The target was plasmid stabilization protein.

Target sequence: MTYDIRLREEAENDLTEASLWYQQQQSGLGHEFLDEVLSLLQSIQDRPLSYPIIYRETRRALTSRFPFCVFYQIQSGSIIIFAVMHASRAPHSWRDRT

Starting minibinder sequence: RKKFSDENGVFDMDKFRKATLEEIKKVEPVKDNPRVKIIPDFAEKWHDLVYNGGSEALDKLNEEYKQQYKDAQ

Modelled complex:
Amino acid sequence: MTYDIRLREEAENDLTEASLWYQQQQSGLGHEFLDEVLSLLQSIQDRPLSYPIIYRETRRALTSRFPFCVFYQIQSGSIIIFAVMHASRAPHSWRDRT
Amino acid sequence: RKKFSDENGVFDMDKFRKATLEEIKKVEPVKDNPRVKIIPDFAEKWHDLVYNGGSEALDKLNEEYKQQYKDAQ
């Protein structure tokens, strides 16, 4: 069964902002970060139930080369990506978006 | 207006990627910051520590992540 993937505007902004920040730090790094997160989104779409629930109905998937987390929920057959945040951020930072 | 979603609200990953890469091209690095780098094994080690490791080692690894991201701002 194939789930539709949807990003909340806040999550789109998270991803853009972090990509631009990494690019500003080192040429090429923004491109690498962007593709890493997009690849993780594809993995979530392919296997949405494979990442652990960490709070209520919220699941968390980690990027492999960057210290970032993708937070999502499965709602009515859709995957809702609502945050893309640095792993050091306090839990309330993404819980306020649920 | 949702720029990167189709009429059903489904995310258009390819459209988002193309637009974001164009924005990335406009960014000139302020300077090459030697403290900000890809650590290919770092996120994997972090993942292992979160699910299998001890809290002291995880705390030290997390502090390095924080320093890398925040100090480069």

Nothing here was measured; structures and binding outcomes alike are computational predictions.

## Candidate 1

With p.Arg17Val/p.Ile38Met, predicted engagement of the target waned relative to the parent, meaning the best design so far. Binder Val17 still touched target Leu38 but could not replace arginine's salt bridge to target Asp35 or hydrogen bond to His31. Binder Met38 lost isoleucine's packing against target Leu29, Arg65 and Phe66. Either loss could have mattered, and the starting design remained the parent.

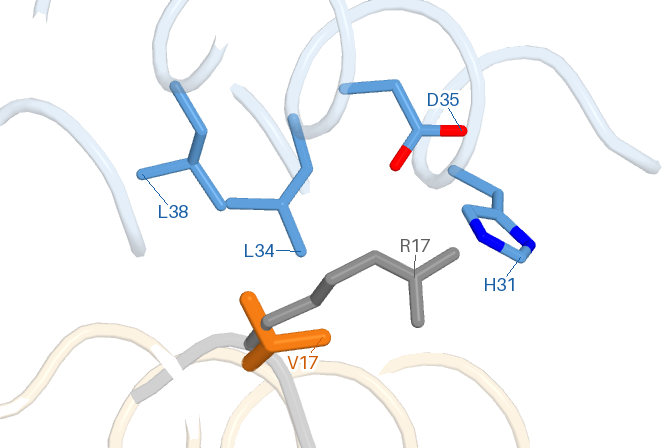
p.Arg17Val, with the old side chain gray, the new one orange, and target His31, Leu34, Asp35 and Leu38 blue. Dashes in these pictures mark polar contacts in a single prediction; the text follows the consensus of the predictions, so the two can differ.

## Candidate 2

For p.Asp32Asn/p.Pro40Gly, predicted affinity was higher, and this candidate became the parent. Neither new residue made steady target contact. Nearby, however, binder Phe42 reached target His86, and binder Trp46 hydrogen-bonded to the backbone of target Thr63 and Phe66. Removing a rigid proline may have let the second helix settle differently, though neither change was tested alone.

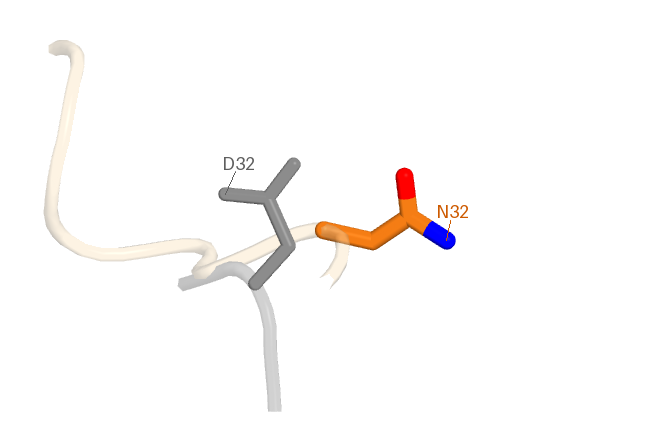
p.Asp32Asn, with the old binder overlaid on the new pose and no target residue near enough to draw.

## Candidate 3

In the modelled complex, p.Phe4Thr/p.Val30Asn bound less favorably than the parent. Binder Thr4 replaced aromatic packing against target Glu12 with a hydrogen bond, and binder Phe11 lost contact with that glutamate. Binder Asn30 kept the backbone bond to target Gln24. The new polar contact may have been poor compensation for the lost packing.

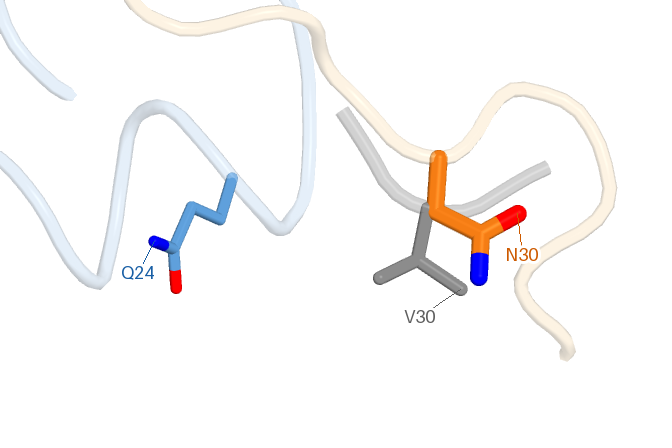
p.Val30Asn beside target Gln24.

## Candidate 4

p.Val10His/p.Ile24Phe yielded a binder predicted to grip about as firmly as the parent, which was retained. Binder His10 added a hydrogen bond to target Asp4, and the larger Phe24 reached target Ser19, Leu20 and His31. Binder Arg17, though, lost its bond to target His31, so gains and losses may have cancelled.

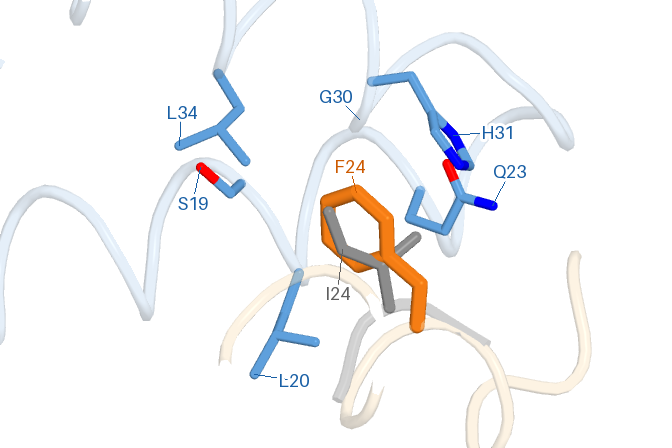
p.Ile24Phe among target Ser19, Leu20, Gln23, Gly30, His31 and Leu34.

## Candidate 5

When p.Val27Ser/p.His47Gly was made, predicted binding was worse. Binder Val27 had rested against target Leu20, Gln23 and Gln24, which the small, polar serine only grazed. Binder Gly47 lost histidine's packing and hydrogen bond at target Ser64. Both changes removed interface surface, a plausible cost.

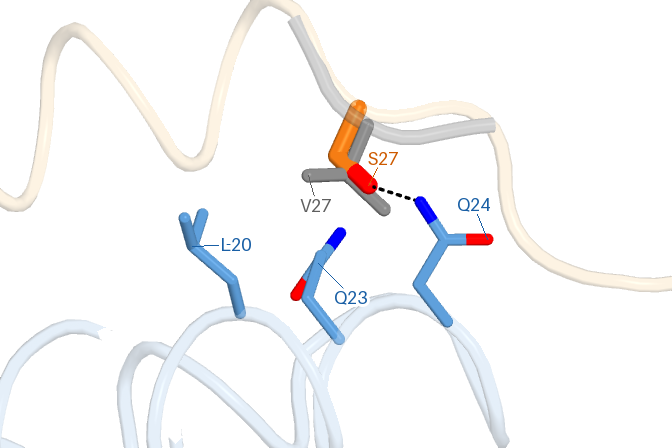
p.Val27Ser beside target Leu20, Gln23 and Gln24.

## Candidate 6

Grafting p.Asn33Thr/p.Phe42Trp onto the parent loosened its predicted grip. Binder Thr33 lost asparagine's hydrogen bond to target Gln25, while binder Trp42 gave up phenylalanine's contacts with target Pro67 and His86. The bulkier ring may not have fitted there.

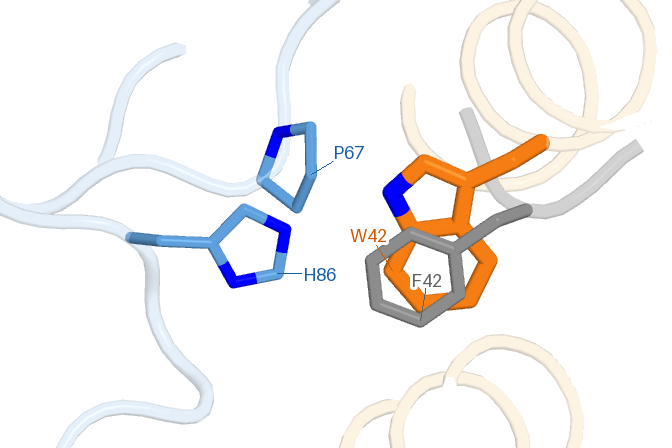
p.Phe42Trp beside target Pro67 and His86.

## Candidate 7

Computed engagement by the p.Ile24Leu/p.Trp46Lys candidate weakened. Binder Trp46 had covered target Leu62, Phe66, Pro67 and Ala87 and bonded to nearby backbone. Lysine made no lasting contact, perhaps because its charge suited this largely nonpolar patch poorly. Binder Leu24 touched more of the target than isoleucine had, but binder Phe42 lost its packing.

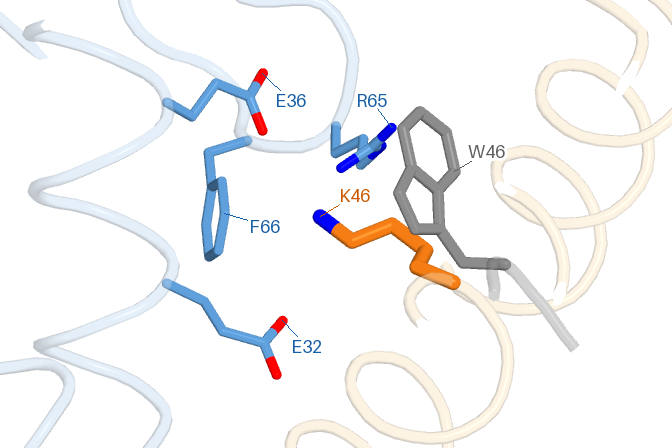
p.Trp46Lys with target Glu32, Glu36, Arg65 and Phe66, the old binder overlaid on the new pose.

## Candidate 8

For p.His47Gly/p.Lys66Val, predicted affinity was similar, and the parent stayed. Binder Gly47 bonded to target Ser64 backbone to backbone, which requires no side chain, while binder Val66 largely let go of target Ser88. This tolerance of glycine suggested that p.Val27Ser had been the costlier change in candidate 5.

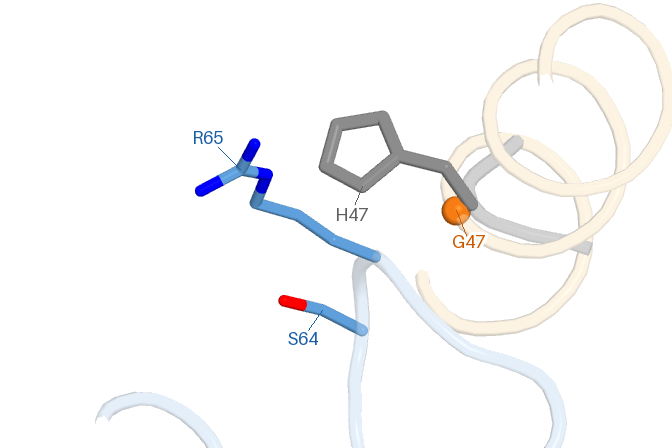
p.His47Gly beside target Ser64 and Arg65.

## Candidate 9

In the modelled complex, p.Phe42Lys/p.Trp46Ile bound about as favorably as the parent and was not kept. Both binder positions lost their contacts around target Pro67, His86 and Ala87, and the pose shifted. The contacts did not explain the tie, which argued against either ring being indispensable.

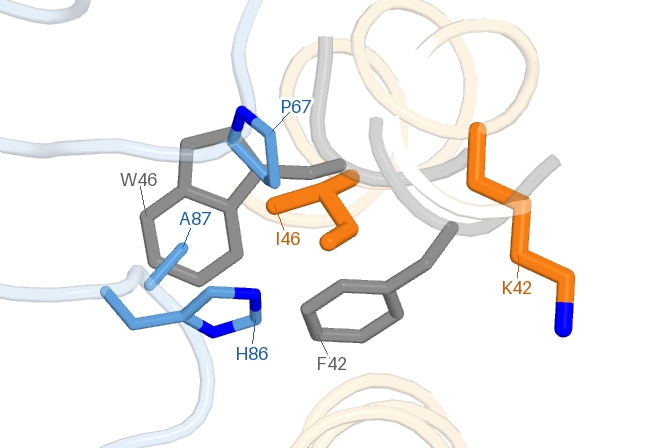
p.Phe42Lys/p.Trp46Ile with target Pro67, His86 and Ala87, the old binder overlaid on the new pose.

## Candidate 10

p.Asn33Tyr/p.Ile38Val yielded a binder predicted to grip more firmly, and it became the parent. Neither new residue steadily touched the target, and binder position 33 lost its bond to target Gln25. Elsewhere, binder Val36 met target Gln25, binder Ala43 met target Pro67, and binder His47 replaced Trp46 in bonding to the backbone of target Thr63. The benefit was probably indirect, through a reseating of the second helix.

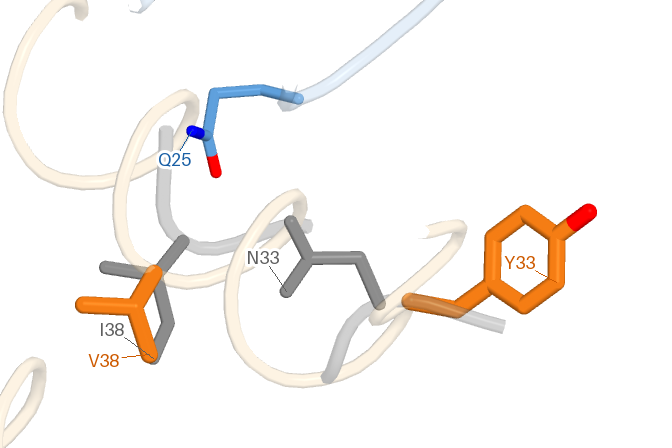
p.Asn33Tyr/p.Ile38Val with target Gln25.

## Candidate 11

With p.Ile24Ala/p.Ile39Tyr, predicted engagement waned sharply. The short binder Ala24 kept target Gln23 but no longer reached Gly30. Binder Tyr39 stayed against target Trp21 while trading Gln25 for Tyr22. A gap at one site or crowding at the other was possible, though the modest contact differences did not explain so large a drop.

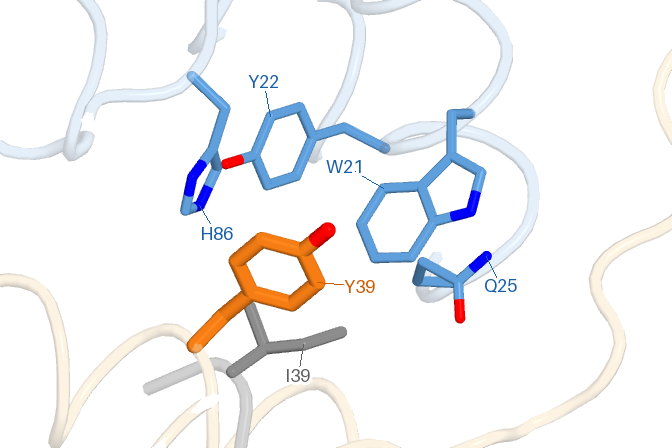
p.Ile39Tyr among target Trp21, Tyr22, Gln25 and His86.

## Candidate 12

For p.Val30Pro/p.Lys31Glu, predicted affinity was far lower than the parent's. Binder Val30 had packed against target Gln24 and bonded to its backbone. Proline, which lacks an amide hydrogen and restricts loop shape, lost both interactions. That seemed the likelier cause, since binder Lys31 had only brushed target Gln24, but the charge reversal could have contributed.

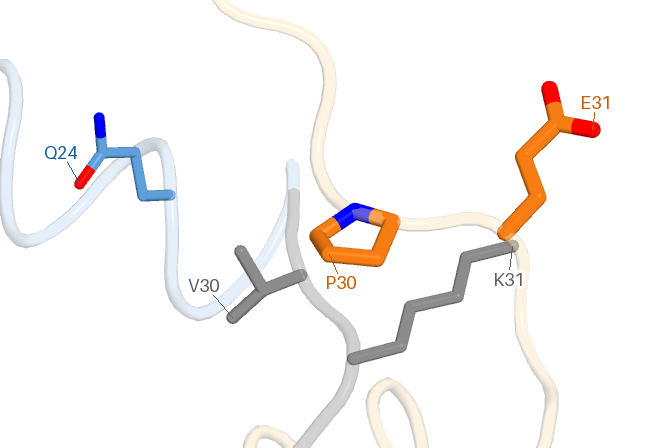
p.Val30Pro/p.Lys31Glu beside target Gln24.

## Candidate 13

With p.Val10Trp/p.Leu21Arg in place, the binder was expected to bind about equally well, and the parent stayed. Binder Trp10 additionally reached target Thr2, and binder Arg21 exchanged packing on target Leu34 for a salt bridge to Asp35. Lost backbone bonds from binder Asn8 and Gly9 to target Arg6 may have offset the gains.

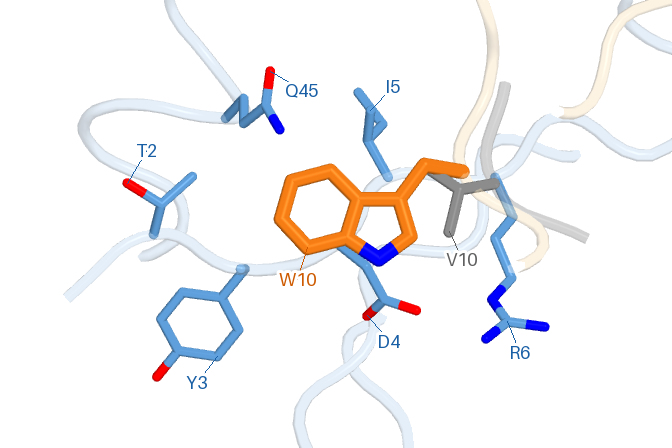
p.Val10Trp with target Thr2, Tyr3, Asp4, Ile5, Arg6 and Gln45.

## Candidate 14

Grafting p.Phe4Gly/p.Ser5Thr onto the parent left its predicted grip about the same, and neither change was kept. As binder position 4 withdrew from target Glu12, binder Thr5 hydrogen-bonded to that glutamate and binder Lys2 packed against it. Neighbors apparently could cover for the missing ring.

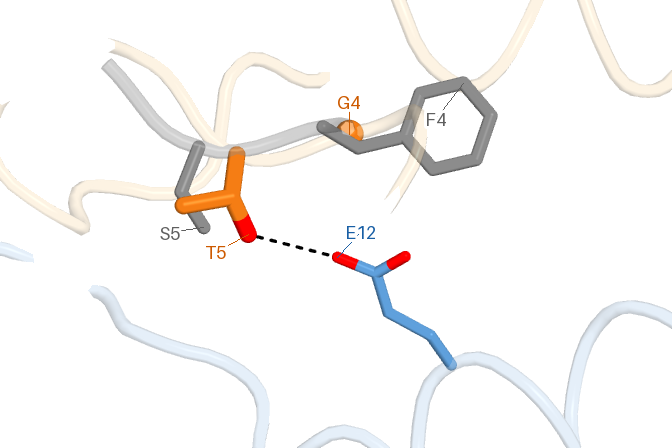
p.Phe4Gly/p.Ser5Thr beside target Glu12.

## Candidate 15

In the modelled complex, p.Phe11Tyr/p.Val36Lys bound far less favorably than the parent. Binder Tyr11 gained a hydrogen bond to target Glu12 but lost the packing and backbone pairing with target Ile5. Accommodating its hydroxyl may have pulled the loop out of register. Binder Lys36 also lost valine's contact with target Gln25, so the cause remained uncertain.

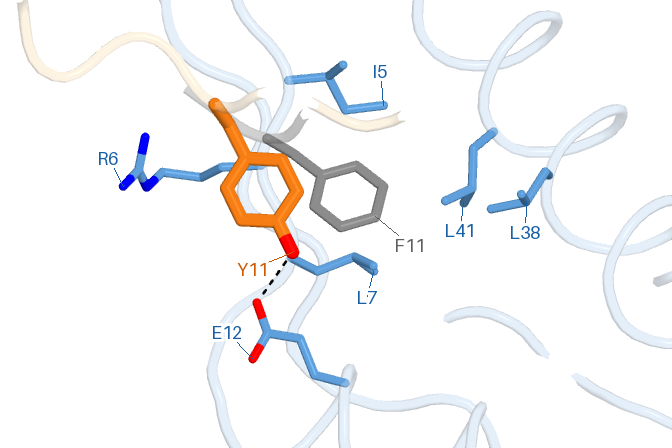
p.Phe11Tyr among target Ile5, Arg6, Leu7, Glu12, Leu38 and Leu41.

## Candidate 16

p.Tyr65Phe/p.Lys66Val yielded a binder predicted to grip far less firmly. Binder Phe65 still lay against target His86, but binder Val66 lost lysine's bond to the backbone of target Ser88, and binder Ala43 and His47 shed contacts. Because p.Lys66Val had been tolerated in candidate 8, the missing tyrosine hydroxyl was a suspect, although the parent and partner change both differed.

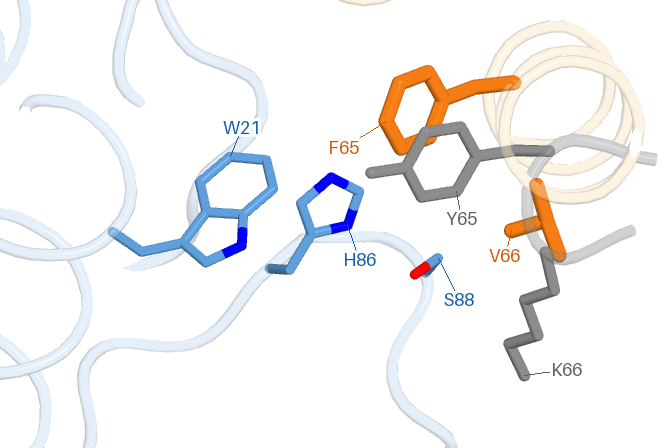
p.Tyr65Phe/p.Lys66Val with target Trp21, His86 and Ser88.

## Candidate 17

When p.Val27Ser/p.Phe42Leu was made, predicted binding was far worse. Binder Ser27 again only skimmed target Leu20, Gln23 and Gln24, while binder Leu42 scarcely reached target Pro67 and His86. The pose shifted, perhaps because separate patches had lost their packing at once.

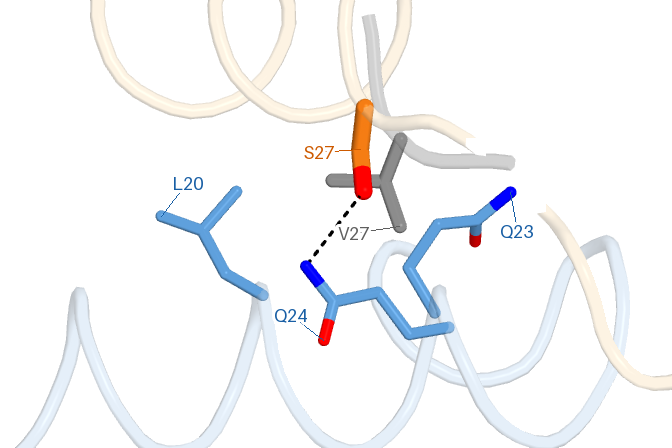
p.Val27Ser with target Leu20, Gln23 and Gln24.

## The final design

Candidate 10 was the best overall, with predicted binding far better than the starting design's. It carried p.Asp32Asn/p.Asn33Tyr/p.Ile38Val/p.Pro40Gly.

Final sequence: RKKFSDENGVFDMDKFRKATLEEIKKVEPVKNYPRVKVIGDFAEKWHDLVYNGGSEALDKLNEEYKQQYKDAQ

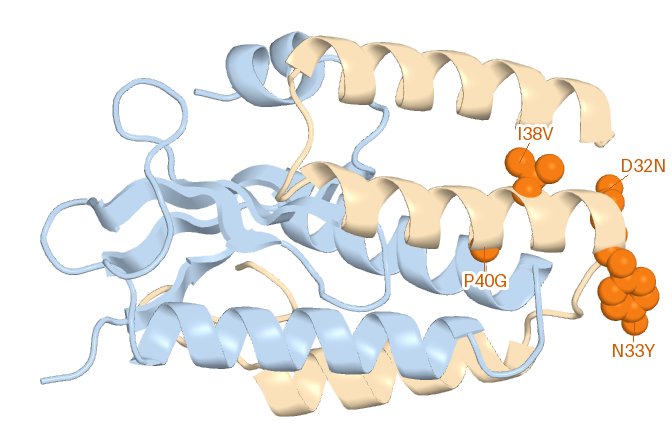
The final complex, with the target pale blue, the binder pale orange and side chains that differ from the start as orange spheres.

## What this target wants

The predictions favored preserving the main contacts while adjusting residues in and just before the binder's second helix; none of the retained side chains steadily touched the target.

In the favored interface, binder Phe11 paired with target Ile5, binder Phe16 and Leu21 covered target Leu34, and the positive binder Arg17 met target Asp35. The target stretch from Leu20 to Gly30 was best matched by nonpolar binder residues: something larger than alanine at 24, valine at 27, 30 and 36, and isoleucine at 39. Binder Phe42 and Trp46 covered target Pro67, although one shifted pose managed without them. Binder Tyr65, Lys66 and Tyr69 supplied packing or hydrogen bonds at target His86, Ser88 and Trp21, respectively.

Since changes came in pairs, the warnings are inferences. The predictions disfavored serine at binder position 27 most consistently, along with pairs that broke backbone bonds at 11 or 30 or removed the hydroxyl at 65. Pairs that added bulk at binder positions 10, 21 or 24 made new contacts but brought no predicted gain.